# A minibinder for a Moraxellaceae DUF4352 domain-containing protein

The surface this binder covers consists of a β-strand, a neighbouring strand and the loops that follow them, with a short helical stretch to one side. It belongs to a DUF4352 domain-containing protein from Moraxellaceae, and the sequence shown may be just one domain. Structures and binding effects throughout are a model's plausible estimates, and none has been measured.

Target: MINRFGSSPGKLHDARLYGFLLDLDPKTFNLNVLLYIHLFSDFKSNKYCLEKGLVVFENASIDKFSITNDLGSGQFYIIDYVVENLGNEKFKFTFAFNDSSIDLVITAENIKLITSGLVEEKEEQFLPTDWLNLLN

Starting binder, 69 residues: HRYRRLQDGRMWIPLLILAATDEYQAYRVRYRLGSGATGEFILRVPKSESNDFAVVVDYALDEIERLEA

This is the structural model for those sequences.
């Protein structure tokens, strides 16, 4: 049974979305979807406490992803998400973002959060796109 | 099989979300195939189609197959 809070929804509040990693078996189209994010954990001494993370969706499909013309990478941040049990070990995750025209809907068997364990203090609430150099 | 050159194992396909225009949703795509082959390209998906992410995946796989031909 998937743990609805395998990672807490509140921990994703104000997290910034940069992109996706598709982990795909091309013969069967079995897909794991990972979200590249920066977590926001605190604001202290005029600095933001930020941490890199991956939200992992196992045996997943991205049912919907749409984006407004006005926002780019790292300008998307998560307000909340809700989970609907679809039966047959499948769950539907519906995300709300800082702009109502941004939708992300994912069906998956599981969700979990992997954090870097390294909190950085920055003057800006998001990090540069160097996070996206992950595969080399 | 539709993607004959991509059959050697699991693939990893990072997609960086780039700023969209009125006509396209764009991504910077980097890929690593089961064979060990890698590459990078900019994927532009028409806004009329980009809401269906299965289509985005198909566009990405089509370009990877073409590049690895």

The binder's first strand initially pairs with target residues Tyr18 to Leu24. Every swap is made in the binder, and each candidate is compared with the working design, the best so far.

## 1. Leu15Phe

If Leu15Phe is introduced, binding is predicted to weaken. Leu15, in the binder's first strand, pairs its backbone with target Phe20 and packs against target Leu22. Phenylalanine rests on Phe20 but loses both original contacts, and the pose shifts. The ring is probably too bulky here.

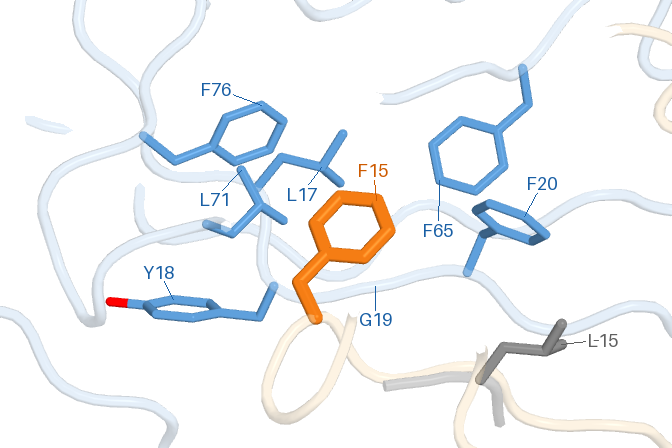
Leu15Phe near target Phe20 and Phe65, with the old binder overlaid on the new pose, the old side chain gray, the new one orange and target residues blue. Here and below, any dashes link polar atoms that lie close in one sampled model; the text counts only contacts that most of the models share.

## 2. His1Gln/Met11Ala/Asn51Phe

Predicted binding, given His1Gln/Met11Ala/Asn51Phe, drops sharply. No reliable pose emerges. Binder Met11 had paired with target Leu24 and lain against Pro26, while loop residue Asn51 met target Lys64 and His1 only grazed the surface. Losing methionine's nonpolar reach may contribute, though the swaps cannot be separated.

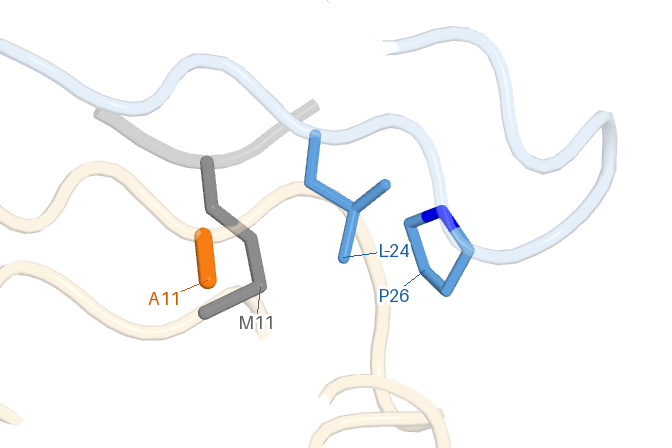
Met11Ala beside target Leu24 and Pro26.

## 3. Leu6Arg/Met11Val/Ile17Pro/Ser50Gln

Owing to Leu6Arg/Met11Val/Ile17Pro/Ser50Gln, the complex is expected to weaken greatly. The model cannot place it with confidence. Binder Ile17 had paired with target Tyr18 and nestled among Phe20, Phe65 and Phe76. Proline lacks the amide hydrogen used in strand pairing, making it a likely suspect.

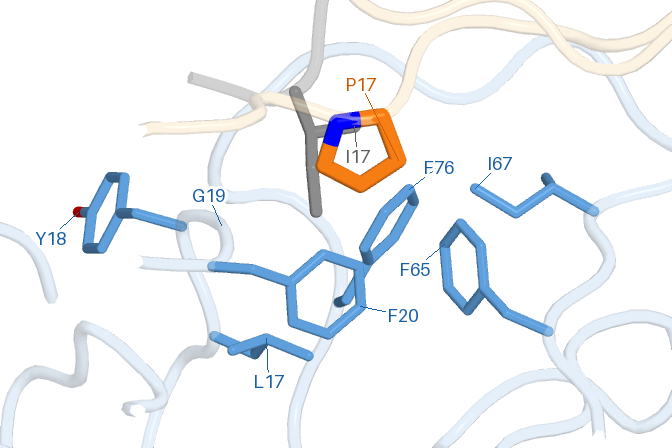
Ile17Pro among target Tyr18, Phe20, Phe65 and Phe76.

## 4. Met11Leu/Ile13Val/Leu16Met

Introduced into the working design, Met11Leu/Ile13Val/Leu16Met produces a large predicted loss in binding. These first-strand swaps preserve the backbone bonds to target Leu24 and Leu22, and Met16 gains packing with target Tyr18, Tyr36 and Leu135. Binder position 11 leaves target Pro26 and binder Leu61 leaves target Leu24, but that hardly explains so large a drop.

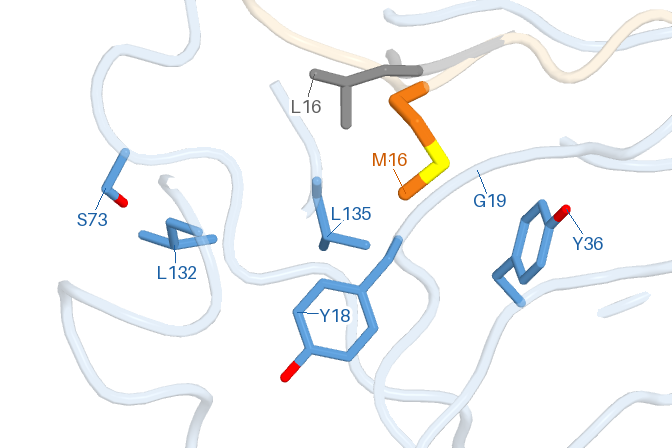
Leu16Met near target Tyr18, Tyr36 and Leu135.

## 5. Arg10Lys/Leu15Ala/Ala20Ile/Gln25Arg

If Arg10Lys/Leu15Ala/Ala20Ile/Gln25Arg is introduced, modelled binding weakens severely. The pose becomes uncertain. The binder's loop residue Arg10 had formed a salt bridge with target Asp23 and a hydrogen bond to Asn30. Lysine keeps the charge with fewer bonding options, and alanine at 15 removes nonpolar bulk; either could matter.

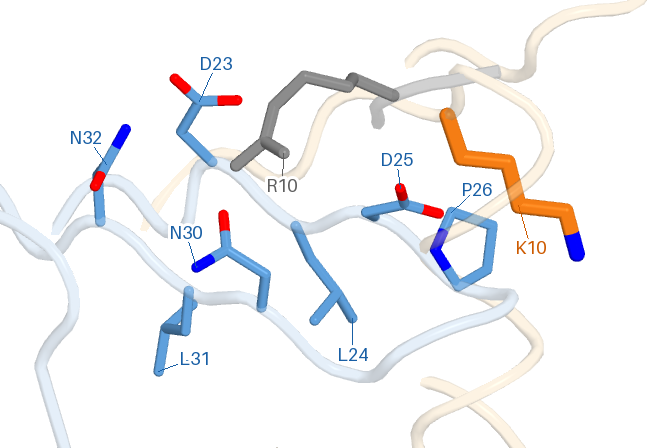
Arg10Lys near target Asp23 and Asn30, with the variant overlaid on the earlier pose.

## 6. Arg10Lys/Asp22Pro/Phe53His

Predicted binding, given Arg10Lys/Asp22Pro/Phe53His, falls steeply. Again there is no dependable pose. Binder Asp22 had hydrogen-bonded to target Asn69, and Phe53, on the binder's helix, had covered target Phe20, Leu22, Ile62 and Phe65. Polar histidine probably suits that greasy patch poorly, but its effect is not isolated.

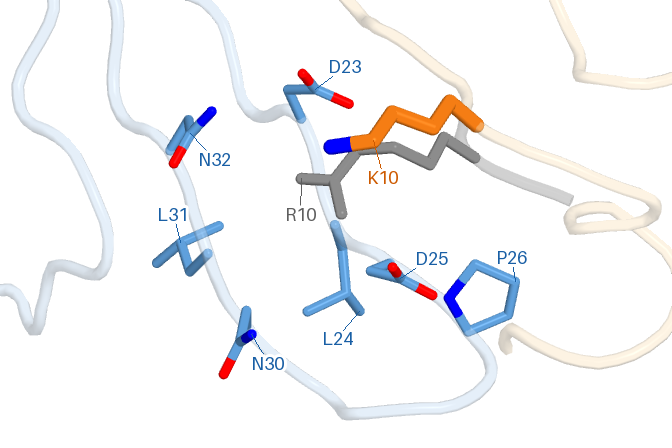
Arg10Lys beside target Asp23, Asp25 and Asn30.

## 7. Gln7Tyr

With Gln7Tyr, the complex is expected to hold about as well as before. The binder's loop glutamine lay against target Lys27, whereas tyrosine finds no lasting partner. That contact appears dispensable, and the working design is unchanged.

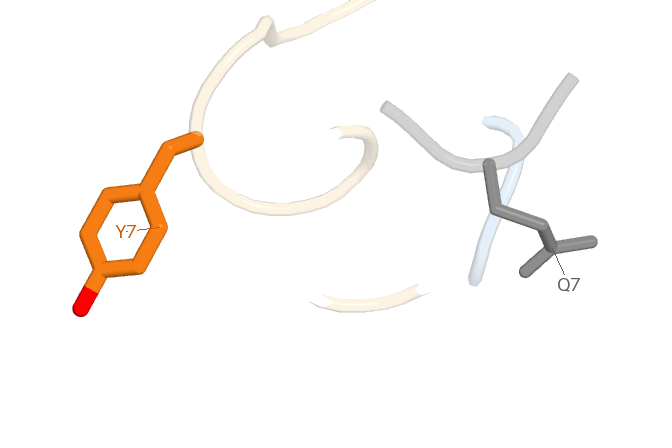
Gln7Tyr, with the old binder overlaid on the new pose and no target residue near enough to draw.

## 8. Gly9Glu/Ser35Asp/Lys47Arg

Introduced into the working design, Gly9Glu/Ser35Asp/Lys47Arg produces a large loss in computed binding. Binder Lys47 had hydrogen-bonded to the backbone of target Ile67, which arginine here only brushes. Binder Arg10 also loses target Asn30. The new acids make little or no contact, though replacing flexible Gly9 may strain the loop leading into the first strand.

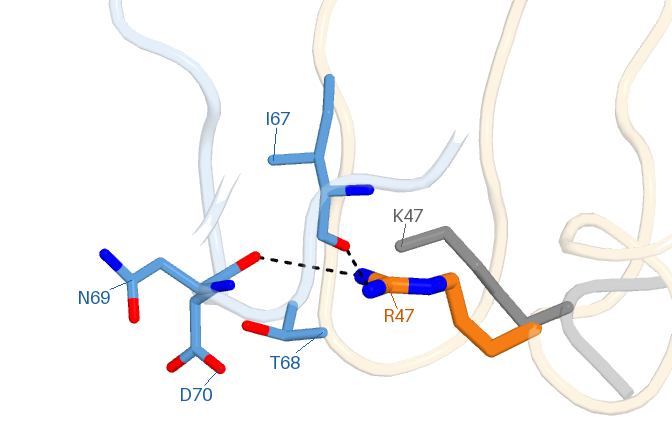
Lys47Arg beside target Ile67, Thr68, Asn69 and Asp70.

## 9. Asp22Arg

If Asp22Arg is introduced, binding is predicted to improve. This binder loop position gives up its hydrogen bond to target Asn69 for packing and a backbone hydrogen bond with Asp70. A positive side chain plausibly suits that acidic neighbour better than a negative one. Binder Arg30 also reaches target Leu135. This becomes the working design.

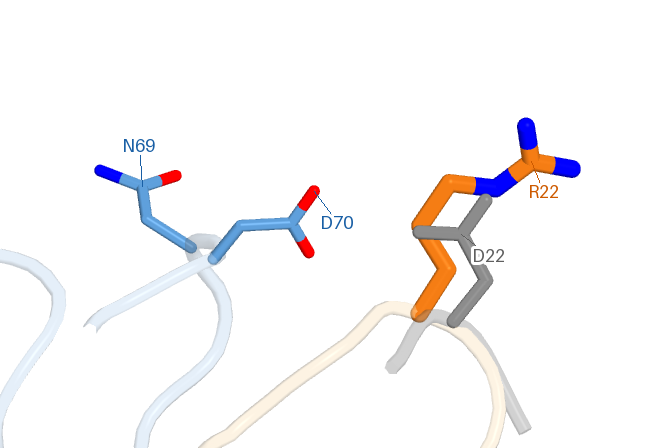
Asp22Arg beside target Asn69 and Asp70.

## 10. Ile17Pro/Ala20Ser/Ala60Val

Predicted binding, given Ile17Pro/Ala20Ser/Ala60Val, drops far below that of the working design. Binder Pro17 loses the pairing with target Tyr18 and retains only Phe65 as a packing partner. Ser20 loses alanine's backbone bond to target Leu71, while Val60 stays clear of the interface. Disrupted strand pairing is the likely cause.

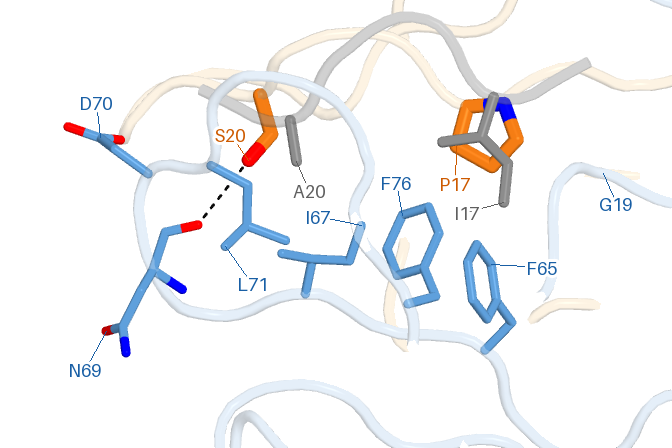
Ile17Pro and Ala20Ser near target Phe65, Ile67, Leu71 and Phe76.

## 11. Asp8Asn/Pro14Ala/Leu16Phe/Lys47Arg

Owing to Asp8Asn/Pro14Ala/Leu16Phe/Lys47Arg, the modelled complex strengthens. Binder Arg47 keeps lysine's bond to the target Ile67 backbone, adds one to the Asn69 backbone and forms a salt bridge with Asp70. Phe16 trades target Tyr18 for Tyr36 while keeping Leu132. Ala14 touches less than proline did but may favor a regular strand, and Asn8 makes no stable contact.

Arg47 also appeared in candidate 8, so its value may depend on context. All four swaps are carried forward, with none individually credited.

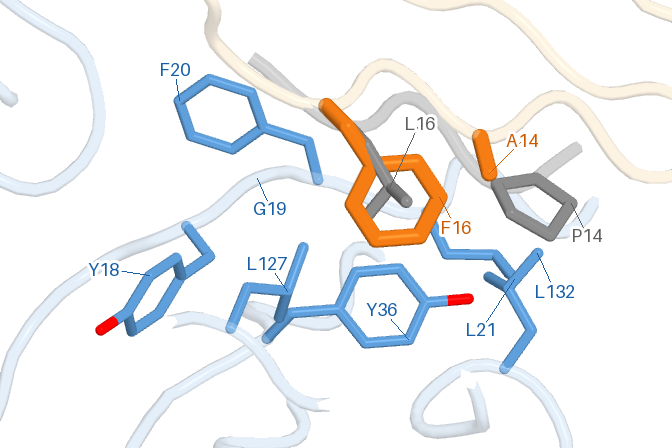
Leu16Phe and Pro14Ala near target Leu21, Tyr36 and Leu132.

## 12. Gln7Lys/Leu15Asn/Ala20Glu

Introduced into the working design, Gln7Lys/Leu15Asn/Ala20Glu produces a severe predicted loss in binding. No trustworthy pose remains. Asparagine puts a polar group where binder Leu15 met target Leu22, and glutamate adds charge where binder Ala20 met target Ile67. Both seem ill suited to those nonpolar neighbours.

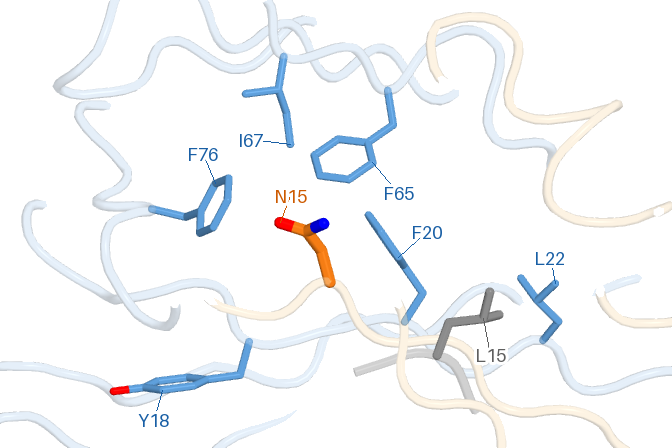
Leu15Asn near target Phe20 and Leu22, with the variant overlaid on the earlier pose.

## 13. Arg28Asp

If Arg28Asp is introduced, predicted binding stays about the same. This position in the binder's second strand had no persistent target contact, and aspartate merely grazes target Leu132. Its charge seems to matter little, and the swap is not kept.

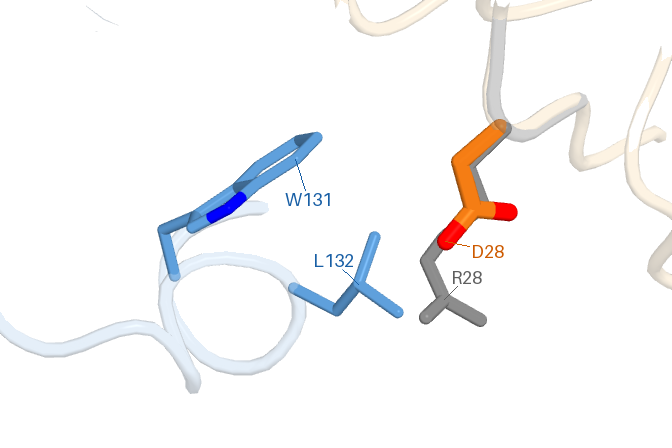
Arg28Asp near target Trp131 and Leu132.

## 14. Met11Leu/Leu15Met/Phe16Ser/Ala19Ser

Computed binding, given Met11Leu/Leu15Met/Phe16Ser/Ala19Ser, drops heavily. Binder positions 11 and 15 keep their backbone bonds but stop packing against target Leu24 and Leu22, respectively. Ser16 touches target Trp131 in place of Tyr36 and Leu132, and binder Ala20 loses its bond to target Leu71. Strand pairing apparently needs well-fitted side chains too.

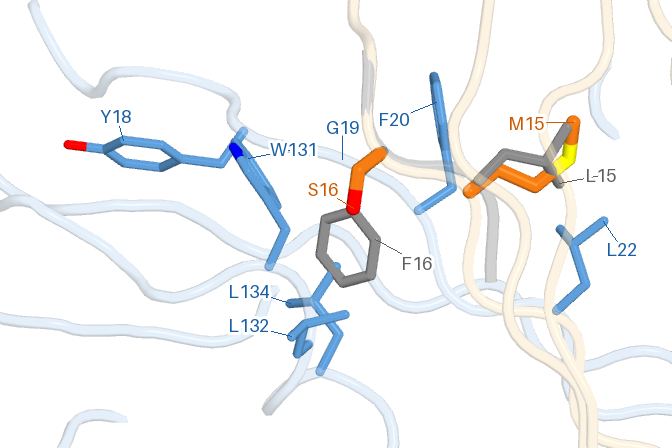
Phe16Ser and Leu15Met near target Phe20, Leu22, Trp131 and Leu132.

## 15. Arg10His/Thr21Ile/Asn51Arg

Owing to Arg10His/Thr21Ile/Asn51Arg, the complex is predicted to weaken greatly. Binder His10 rests on target Asp25 without arginine's salt bridge to Asp23. Arg51 still meets target Ser66 but loses asparagine's bond to the Ile67 backbone, and Ile21 finds no partner. The missing polar links in these loops plausibly contribute.

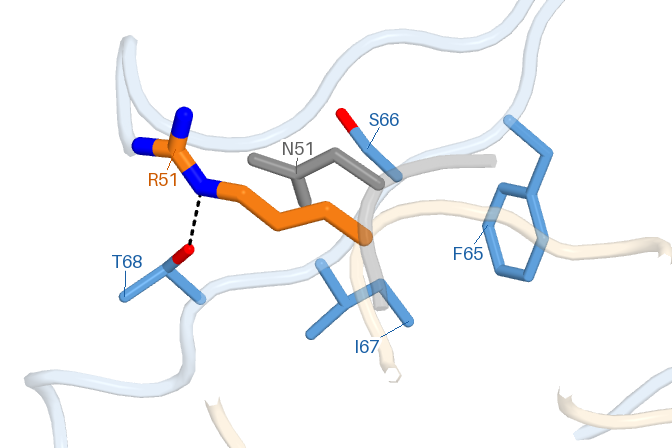
Asn51Arg beside target Ser66 and Ile67.

## 16. Leu6Thr/Gln7Phe/Ala19Trp

Introduced into the working design, Leu6Thr/Gln7Phe/Ala19Trp produces a predicted gain in binding. Binder Phe7 packs against target Pro26, replacing glutamine's bond to that backbone and its contact with Phe29. Binder Arg10 regains packing and a backbone bond with target Asp23. Thr6 makes no regular contact, and Trp19 only skims target Leu71 and Gly72.

Aromatic rings often sit well on proline, but tyrosine at 7 brought no gain earlier, so the cause is uncertain. All three swaps are carried forward.

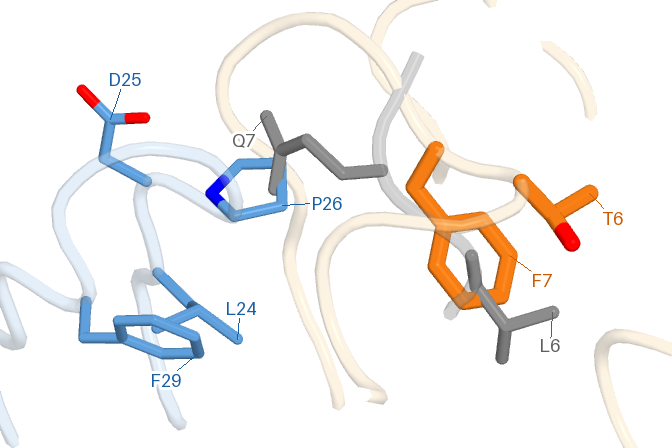
Gln7Phe and Leu6Thr near target Pro26 and Phe29.

## 17. Leu18Tyr

If Leu18Tyr is introduced, binding is expected to weaken. Leu18, in the binder's first strand, forms a backbone bond with target Gly74; tyrosine loses it and only brushes Gly72 and Ser73. Binder Arg22 also loses its backbone bond to target Asp70, suggesting that the ring unsettles this target loop.

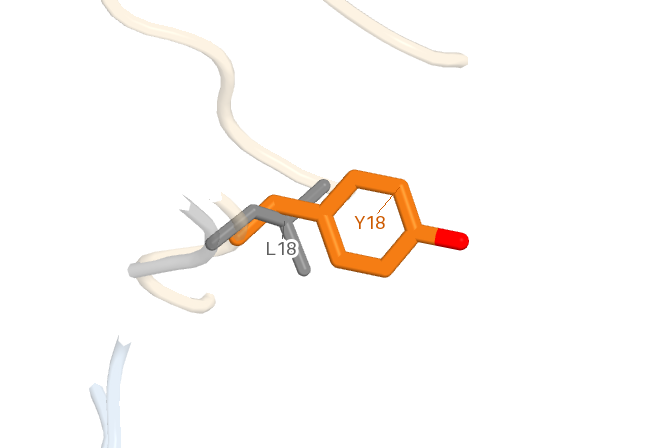
Leu18Tyr, with no target residue near enough to draw.

## 18. Arg10Leu/Leu15Gln/Arg30Ala/Phe53Asp

Predicted binding, given Arg10Leu/Leu15Gln/Arg30Ala/Phe53Asp, falls sharply. The model settles on no convincing pose. Leucine cannot reproduce binder Arg10's salt bridge to target Asp23, and alanine lacks Arg30's reach to target Leu132. Gln15 and Asp53 bring polarity to the nonpolar patch around target Leu22. Any of these could contribute.

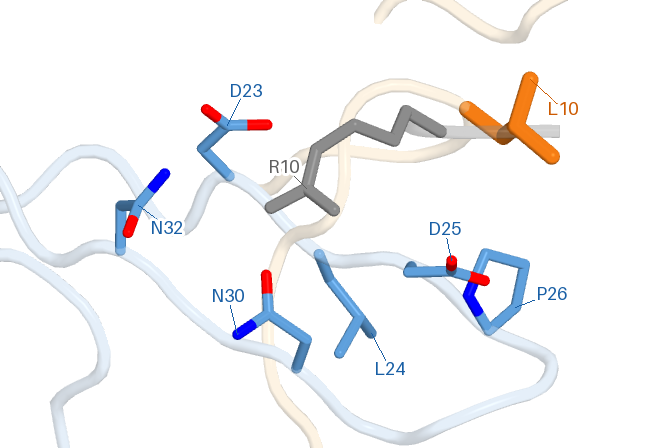
Arg10Leu near target Asp23 and Asn30, with the variant overlaid on the earlier pose.

## 19. Ala20Leu

Owing to Ala20Leu, the modelled complex weakens. Leucine, in the binder's first strand, gains packing with target Ile67 and Asn69 but loses alanine's backbone bond to Leu71. Binder Leu18 also loses its bond to target Gly74. The extra bulk probably holds the backbones apart.

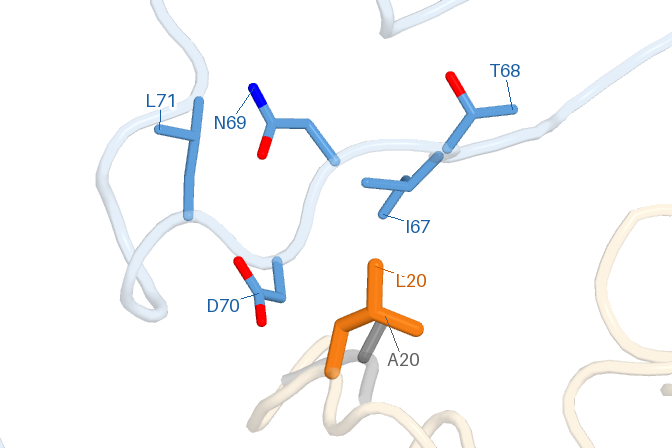
Ala20Leu beside target Ile67, Asn69 and Leu71.

## The resulting design

Candidate 16 is the best overall, combining Leu6Thr/Gln7Phe/Asp8Asn/Pro14Ala/Leu16Phe/Ala19Trp/Asp22Arg/Lys47Arg. It is predicted to bind far better than the starting design, with a confidently modelled interface.

Final binder: HRYRRTFNGRMWIALFILWATREYQAYRVRYRLGSGATGEFILRVPRSESNDFAVVVDYALDEIERLEA

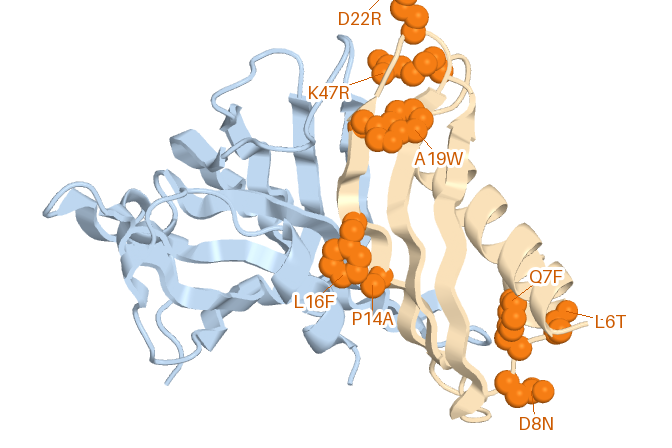
The final complex, with the target pale blue, the binder pale orange and side chains that differ from the start as orange spheres.

## What this target wants

The predictions favor a binder strand whose positions 11, 13, 15 and 17 pair with target Leu24, Leu22, Phe20 and Tyr18, and whose positions 18 and 20 bond to target Gly74 and Leu71. They favor nonpolar side chains that fit without disturbing those bonds. Single swaps support leucine at 15 and 18 and alanine at 20, each preferred to a bulkier replacement.

Binder Ile17 and Phe53 cover the hydrophobic patch around target Phe20 and Phe65, Met11 covers target Leu24 and Pro26, and Phe16 meets target Tyr36 and Trp131. At the edges, the predictions favor arginine at 10 for target Asp23 and at 22 near target Asp70, with binder Arg47 and Asn51 bonding to the target Ile67 backbone. Apart from Arg22, the support for these choices comes from contacts and combined swaps.

The predictions disfavor extra bulk at 15, 18 and 20 and, less directly, proline at 17, polar residues at 15 or 53, and replacing Arg10 or Met11. Binder positions 7 and 28 appear more forgiving.